Mutating a nanobody against a bacterial UPF0175 family protein

The surface this nanobody covers on its target, a bacterial UPF0175 family protein, is mostly helical. Phenylalanine, valine, leucine and alanine form a hydrophobic patch, with charged and polar side chains close by. All structures and binding effects described here come from computer prediction, not from experiment.

Target: MTLTVDYPPHLPDAMHLNREEFEREARLALAAKFFETGRLSSGLAARLAGMERVEFLNRLAQFQVSPMNMPPEELETDLENA

Starting nanobody: QVQLQESGGGLVQAGGSLRLSCAASGSLAGWLLSGWYRQAPGKEREFVAAIFDDGDTEYADSVKGRFTISRDNAKNTVYLQMNSLKPEDTAVYYCAVILRRGGVYQYWGQGTQVTVSS

The predicted pose of the binder on its target:
């Protein structure tokens, strides 16, 4: 099944993304929100995002920085191009 | 605060086996995934294996059938059983844990060297 969303054509440019990048980021954001609010398991959210479960969780971890675990600087995420 | 310590690395001949351990100290409340990654000299770090909070597992294609990840929840320890080792498995192996505590956080170990000789 597919989910179709109409959007103003200037939104990707407003985010400094091309159309495909914008749609991938929107898909990830949708899946992440359902996971973070407890509505989907990490396995189901990863499938919604169109990626492997490990990749999905790694993407979420790279986005979050905890005060207890904050890297000394954000420059130390040179692995896998976060 | 979580600290991870890998052990079990070493030198082994091709066809041999090793078992890596990753012991966690601190609370693992909210854990989602325990995993292994590896990095060979001059290469990018790559995913090897993961075990999730529901017991499901994922493996890189290059290790499927040869490596097995498992977890002992009582000891807060994750294992990687590495069989039929090949020279291309030579790398520093890193343990990682991902936790959910309001956000999603990742912790890394220091790494353990695995060297497979022909």
């Amino acid at each position: 099944m597919t989910l179709t969303v109409d959007y103003p054509p200037h939104l990707p440019d407003a985010m400094h993304l091309n159309r495909e990048e914008f749609e991938r980021e929107a898909r990830l954001a949708l899946a992440a929100k359902f996971f973070e609010t407890g509505r989907l398991s990490s396995g189901l959210a990863a499938r919604l995002a169109g990626m492997e479960r490990v990749e999905f969780l790694n993407r979420l971890a790279q986005f979050q920085v905890s005060p207890m675990n904050m890297p000394p600087e954000e420059l130390e995420t040179d692995l896998e191009n976060a | 605060q979580v600290q991870l310590q890998e052990s079990g690395g070493g030198l082994v001949q091709a066809g041999g086996s090793l078992r890596l351990s990753c012991a966690a100290s601190g609370s693992l409340a909210g854990w989602l995934l325990s995993g292994w990654y590896r990095q060979a000299p001059g290469k990018e770090r790559e995913f090897v294996a993961a075990i999730f909070d529901d017991g499901d597992t994922e493996y890189a294609d290059s290790v499927k059938g040869r490596f097995t990840i498992s977890r002992d929840n009582a000891k807060n320890t994750v294992y990687l059983q590495m069989n039929s080792l090949k020279p291309e498995d030579t790398a520093v192996y890193y343990c990682a844990v991902i936790l959910r505590r309001g956000g999603v956080y990742q912790y890394w170990g220091q790494g353990t060297q695995v060297t497979v000789s022909s």

Numbering is sequential along each chain rather than by an antibody scheme, and residues are the nanobody's unless marked as the target's. At the start, Leu32 and Leu33 in CDR1 lie on the hydrophobic patch, CDR2 meets target Arg53 and Val54, and CDR3 reaches from target Asn58 across to target Phe35. Each step mutates the template, meaning the best design so far.

Step 1 makes p.Ile98Leu and p.Tyr105Leu in CDR3. Ile98 rests against target Leu57 and Asn58, while Tyr105 only grazes the surface. For this variant, predicted affinity holds about steady, and the template is kept. In a shifted pose, Leu98 touches only target Leu57, Leu105 makes no lasting contact, and Gln106 loses its hydrogen bond to target Asn58. Leucine seems a passable substitute for isoleucine here.

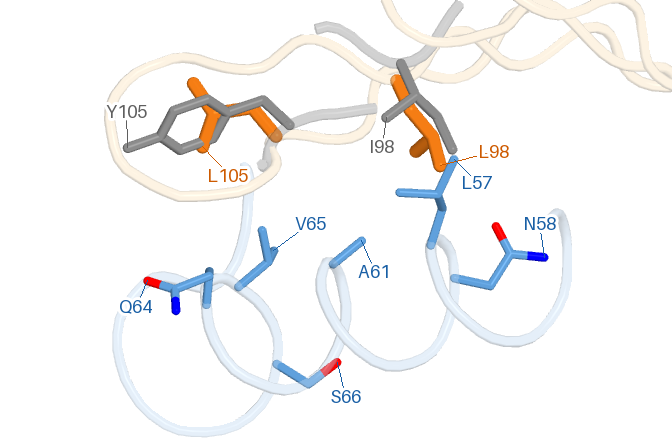
Mutations p.Ile98Leu and p.Tyr105Leu near target Leu57, Asn58 and Gln64, with old side chains gray, new ones orange and target residues blue. Dashes in these pictures mark polar contacts in a single prediction; the discussion ignores those that don't recur across predictions.

Step 2 pairs p.Asp54Ile in CDR2 with p.Val104Ser in CDR3. Asp54 forms a salt bridge with target Arg53, and Val104 sits on target Leu60 and Ala61. The mutations severely compromise predicted affinity, and the variant cannot be placed reliably. Losing a charge pair, a hydrophobic contact or both could be responsible.

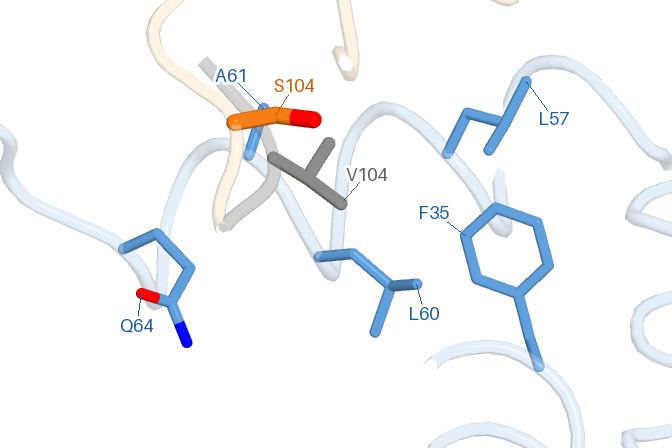
Mutation p.Val104Ser, overlaid on the template's pose, by target Leu60 and Ala61.

Step 3 brings p.Ile98Tyr and p.Gly103Tyr to CDR3. Ile98 contacts target Leu57 and Asn58, and Gly103 just brushes target Gln64. With both tyrosines engineered in, the target is predicted to find the nanobody a tighter partner, and this becomes the template. Tyr98 keeps the packing and adds a hydrogen bond to target Asn58, while Tyr103 lies against target Gln64 and Asn69. Either ring may supply the gain by covering more surface.

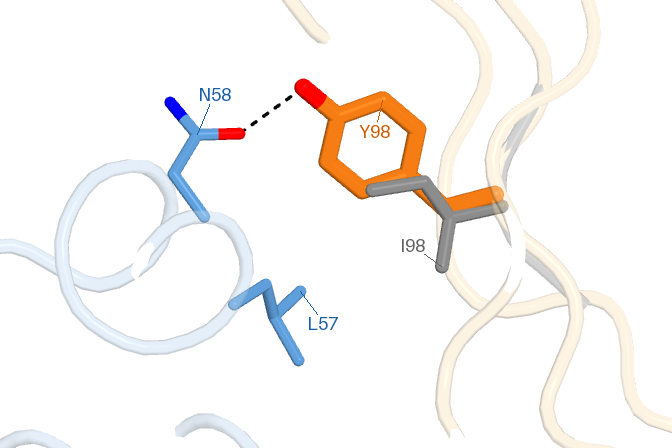
Mutation p.Ile98Tyr by target Leu57 and Asn58, with the old nanobody overlaid on the new pose.

Step 4 combines p.Asp56Ser in CDR2 with p.Tyr98Ile. Asp56 skims target Arg53, and Tyr98 holds target Leu57 and Asn58. In predicted binding, the advantage goes to the template. No dependable pose emerges, but isoleucine cannot make tyrosine's side-chain hydrogen bond, which may contribute.

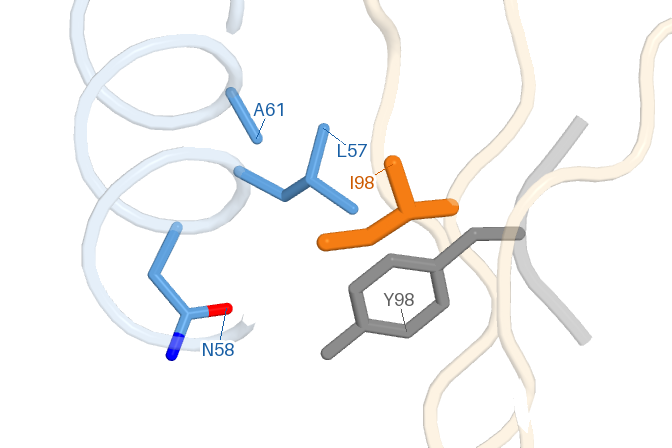
Mutation p.Tyr98Ile by target Leu57, Asn58 and Ala61.

Step 5 tries p.Tyr98Lys and p.Val104Gln. Tyr98 spans target Leu57 and Asn58; Val104 covers target Leu60 and Ala61, its backbone hydrogen-bonded to target Gln64. For this variant, computed affinity declines steeply, and its placement is uncertain. Charged and polar groups are probably costly to bury against these leucines, since they must give up their water.

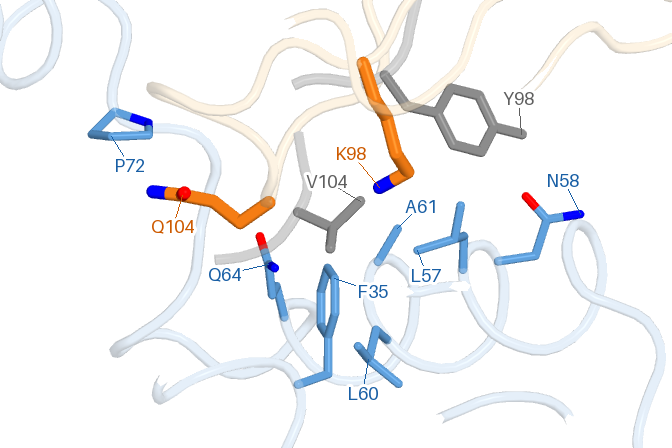
Mutations p.Tyr98Lys and p.Val104Gln, overlaid on the template's pose, by target Leu57, Asn58 and Leu60.

Step 6 introduces p.Tyr98Asp and p.Arg101Tyr in CDR3. Tyr98 lies on target Leu57 and Asn58, whereas Arg101 scarcely reaches target Glu76. The mutations badly compromise modelled affinity, leaving no trustworthy pose. Asp98 is the likelier cause, as a short acid can hardly replace a ring against leucine.

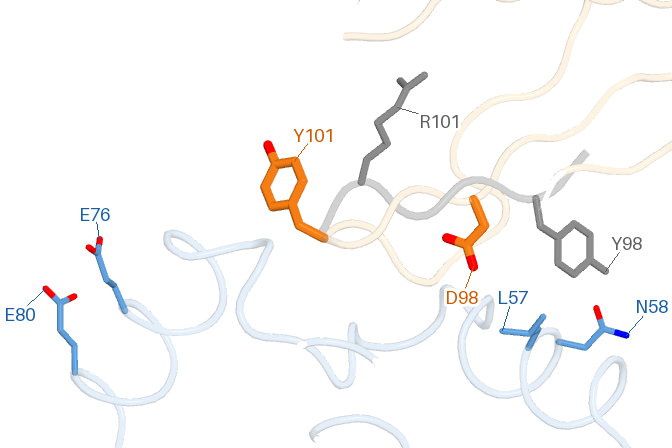
Mutations p.Tyr98Asp and p.Arg101Tyr with target Leu57, Asn58 and Glu76.

Step 7 makes p.Phe52Glu and p.Arg101His. Phe52, in CDR2, nestles among target Arg53, Val54 and Leu57, and Arg101 has only a glancing contact with target Glu76. The target is expected to find this variant a far looser partner. Its contacts cannot be assigned, but a charge in place of the ring plausibly spoils hydrophobic packing.

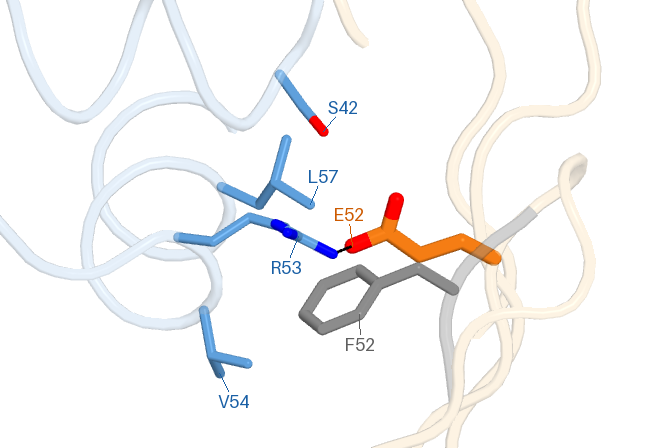
Mutation p.Phe52Glu by target Arg53, Val54 and Leu57.

Step 8 applies p.Phe52Leu and p.Asp54Arg, replacing that same ring and an acid paired with target Arg53. The template has a large predicted advantage, and the variant finds no convincing pose. Arg54 would likely repel target Arg53, and leucine may fill the ring's space incompletely.

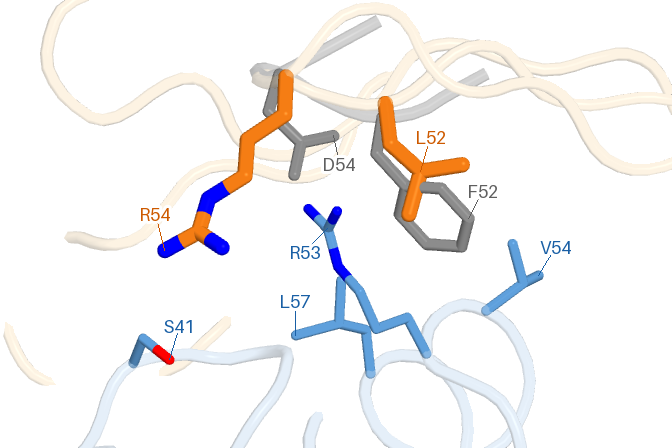
Mutations p.Phe52Leu and p.Asp54Arg by target Arg53, Val54 and Leu57.

Step 9 joins p.Leu32Tyr in CDR1 to p.Tyr103His. Leu32 leans on target Phe35 and Leu57, and Tyr103 on target Gln64 and Asn69. For this variant, predicted affinity falls sharply, with the binding geometry unresolved. Tyrosine may be too bulky at position 32, or histidine may cover too little at 103.

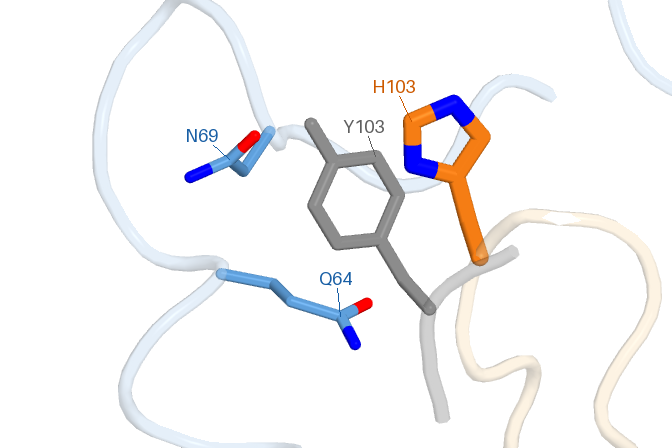
Mutation p.Tyr103His, overlaid on the template's pose, by target Gln64 and Asn69.

Step 10 makes p.Arg100Lys and p.Tyr105His in CDR3. Arg100 lies along target Phe35 and Glu36 and hydrogen-bonds to their backbone, while Tyr105 now touches target Pro71. The mutations boost predicted affinity, and both enter the template. Lys100, also long and positive, reproduces arginine's contacts, and His105 merely brushes target Gln64. These contacts do not explain the gain.

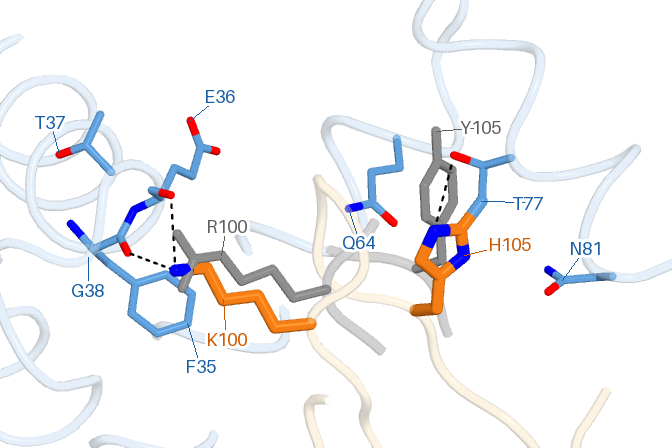
Mutations p.Arg100Lys and p.Tyr105His with target Phe35, Glu36 and Gln64.

Step 11 tests p.Tyr103Ser and p.His105Lys. Both old residues meet target Gln64, Tyr103 closely and His105 faintly. With these changes, the target is predicted to find the nanobody a much looser partner. No reliable pose results; serine may be too small to replace the ring, though the added charge could also matter.

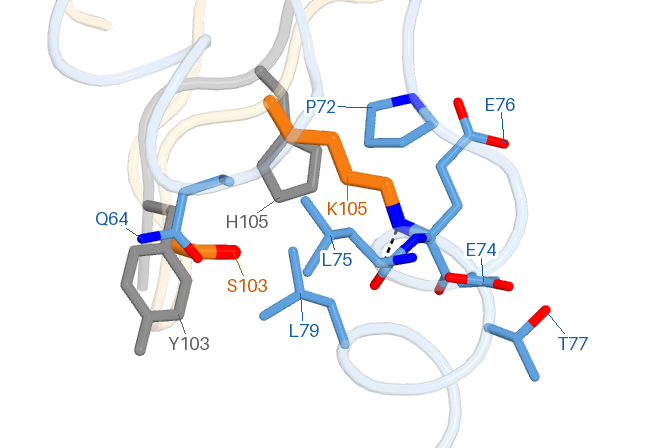
Mutations p.Tyr103Ser and p.His105Lys with target Gln64, Pro72 and Glu76.

Step 12 pairs p.Leu32Glu with p.Tyr103Phe. Leu32 contacts target Phe35 and Leu57, and Tyr103 target Gln64. Predicted binding is roughly a tie, so the template stays. As the pose shifts, Glu32 keeps target Phe35 and hydrogen-bonds to target Ser42, Leu33 reaches target Leu57, and Phe103 has no stable contact. The new interactions may offset those lost.

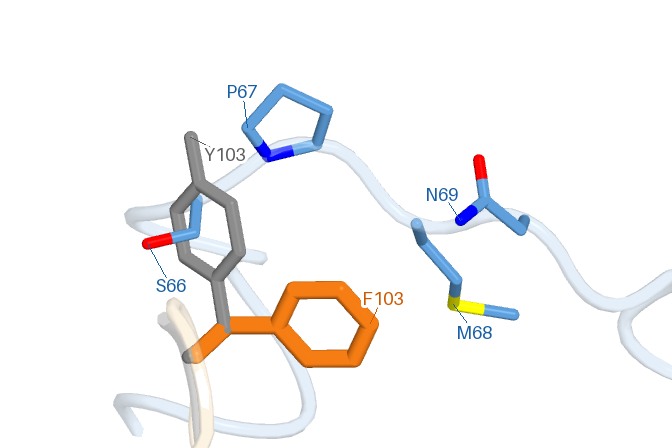
Mutation p.Tyr103Phe near target Ser66 to Asn69, with the old nanobody overlaid on the new pose.

Step 13 introduces p.Asp54Asn and p.Tyr103Gln. Asp54 pairs with target Arg53, and Tyr103 rests on target Gln64. For this variant, modelled affinity declines greatly. Gln103 still meets target Gln64 in an altered pose, but Asn54 hardly reaches target Arg53, and neighbouring Asp53 loses its own salt bridge to that arginine. Because asparagine has nearly aspartate's shape, this suggests that the charge matters.

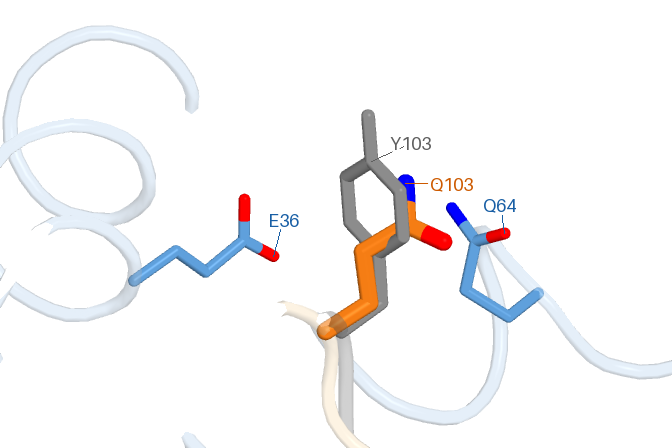
Mutation p.Tyr103Gln by target Glu36 and Gln64, with the old nanobody overlaid on the new pose.

Step 14 makes p.Phe52Asn and p.Val104Asn. Phe52 covers target Arg53, Val54 and Leu57, and Val104 covers target Leu60 and Ala61. The mutations heavily compromise computed affinity, and no clear arrangement emerges. Small amides are probably poor replacements at two hydrophobic contacts.

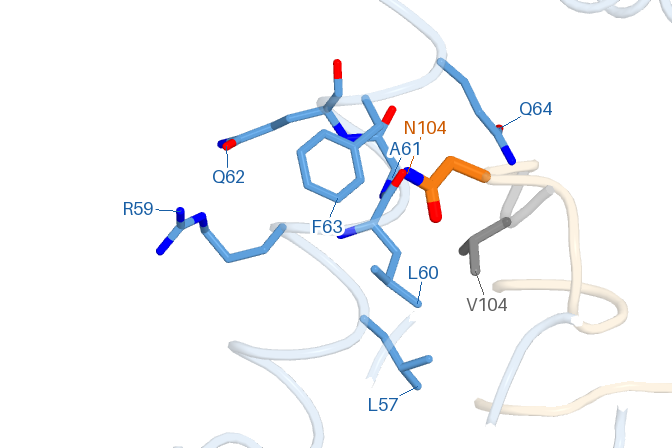
Mutation p.Val104Asn, overlaid on the template's pose, by target Leu57, Leu60 and Ala61.

Step 15 combines p.Tyr98Phe and p.Tyr103Ile. Tyr98 both packs and hydrogen-bonds at target Asn58, and Tyr103 touches target Gln64. The target is expected to find this variant a looser partner. Both new side chains preserve the packing, but neither Phe98 nor Gln106 hydrogen-bonds to target Asn58. That points to a role for the Tyr98 hydroxyl, although Ile103 may share responsibility.

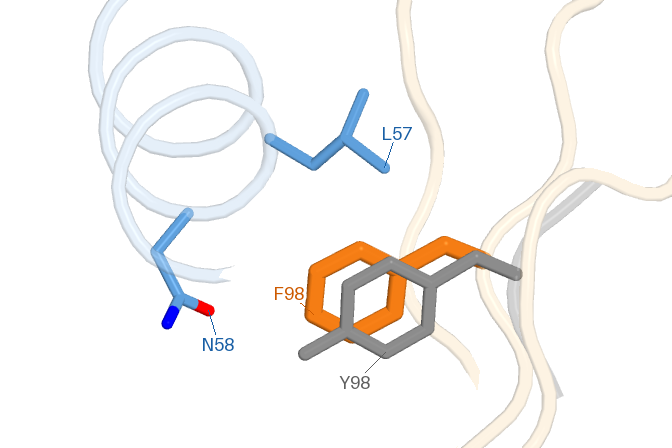
Mutation p.Tyr98Phe by target Leu57 and Asn58.

Step 16 places p.Gly30Asp and p.Ser34Arg in CDR1, where neither old residue has a lasting target contact. The predicted advantage goes to the variant, which becomes the template. Asp30 and Arg34 also stay off the target. Elsewhere, Leu33 gains target Leu57 and Tyr103 gains target Ala32 and Glu36, while Lys100 loses its hydrogen bond to the backbone of target Glu36. The benefit may be indirect, through loop shape.

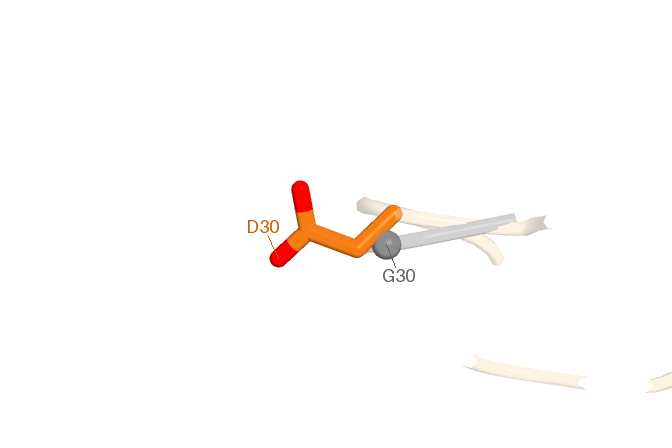
Mutation p.Gly30Asp, with the old nanobody overlaid on the new pose and no target residue near enough to draw.

Step 17 tries p.Glu58Asp in CDR2 with p.Tyr98Ile. Glu58 touches target Val54 near the like-charged target Glu52, and Tyr98 engages target Leu57 and Asn58. For this variant, predicted affinity drops far below the template's. Asp58 remains near the target's acid, Ile98 lacks the hydrogen bond, and in the shifted pose Tyr103 leaves target Ala32 and Glu36. Useful contacts seem to be lost without relieving any repulsion.

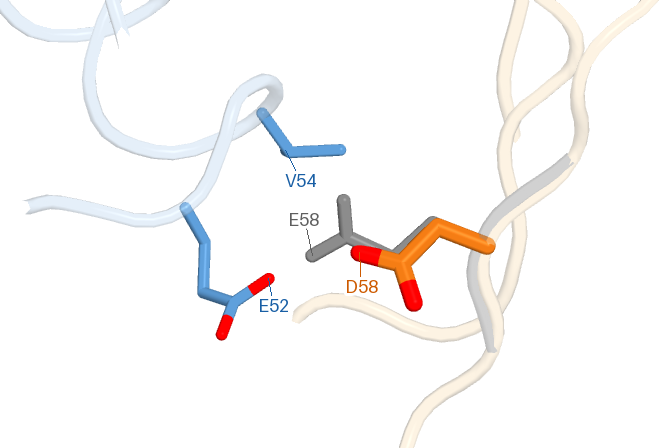
Mutation p.Glu58Asp by target Glu52 and Val54, with the old nanobody overlaid on the new pose.

Step 18 applies p.Asp56Asn and p.Val104Asn. Asp56 grazes target Arg53, while Val104 now sits among target Phe35, Leu57, Leu60 and Ala61. The mutations strongly compromise predicted affinity and leave the pose in doubt. An amide in that nonpolar site is the more plausible cause.

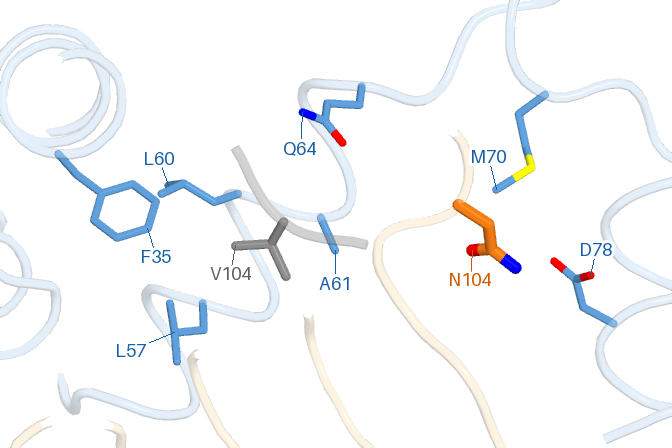
Mutation p.Val104Asn, overlaid on the template's pose, by target Phe35, Leu57, Leu60 and Ala61.

Step 19 makes p.Tyr103His and p.Val104Tyr. Tyr103 spreads over target Ala32, Glu36, Leu60, Phe63 and Gln64, beside Val104 in its nonpolar site. The target is predicted to find this variant a far looser partner. The pose moves: Tyr104 packs broadly and hydrogen-bonds to target Glu36, but His103 ends up at target Pro71, Lys100 leaves target Phe35, and Gln106 loses its bond to target Asn58. The larger ring may win its contacts by displacing its neighbours.

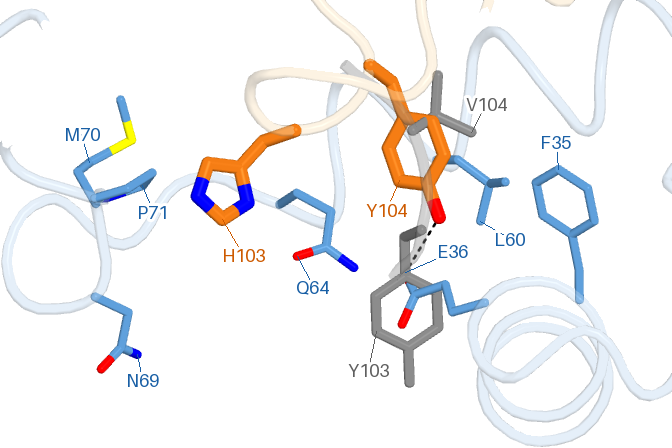
Mutations p.Tyr103His and p.Val104Tyr with target Phe35, Glu36, Leu60 and Pro71.

The best design is the template from step 16, carrying p.Gly30Asp, p.Ser34Arg, p.Ile98Tyr, p.Arg100Lys, p.Gly103Tyr and p.Tyr105His. Its predicted binding is far better than the starting nanobody's, and its interface is modelled with moderate confidence.

Final nanobody: QVQLQESGGGLVQAGGSLRLSCAASGSLADWLLRGWYRQAPGKEREFVAAIFDDGDTEYADSVKGRFTISRDNAKNTVYLQMNSLKPEDTAVYYCAVYLKRGYVHQYWGQGTQVTVSS

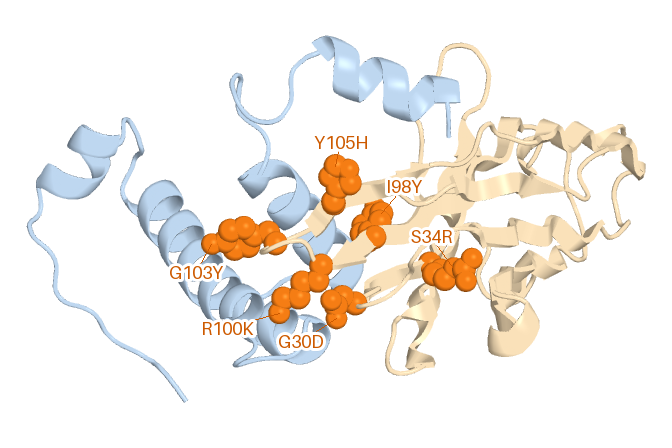
The final complex, with the target pale blue, the nanobody pale orange and side chains changed from the start as orange spheres.

Since every step changes a pair of residues, lessons about single positions remain inferences. The predictions favor covering the target's hydrophobic patch with an aromatic Phe52 and a compact, nonpolar Val104, supported by Leu32, Leu33 and framework Phe47. They favor acids at positions 53 and 54 facing target Arg53, and tyrosine at 98, which joins Gln106 and framework Tyr37 in hydrogen-bonding to target Asn58. A long, positive side chain suits position 100, by the backbone of target Phe35, and a large ring suits 103, where tyrosine is retained and phenylalanine ties when paired with Glu32. Asp30 and Arg34 together appear to help from outside the interface.

The predictions disfavor removing or reversing the charge at 54, replacing the ring at 52, putting a polar or bulky residue at 104, putting a smaller polar one at 103, and giving up tyrosine at 98.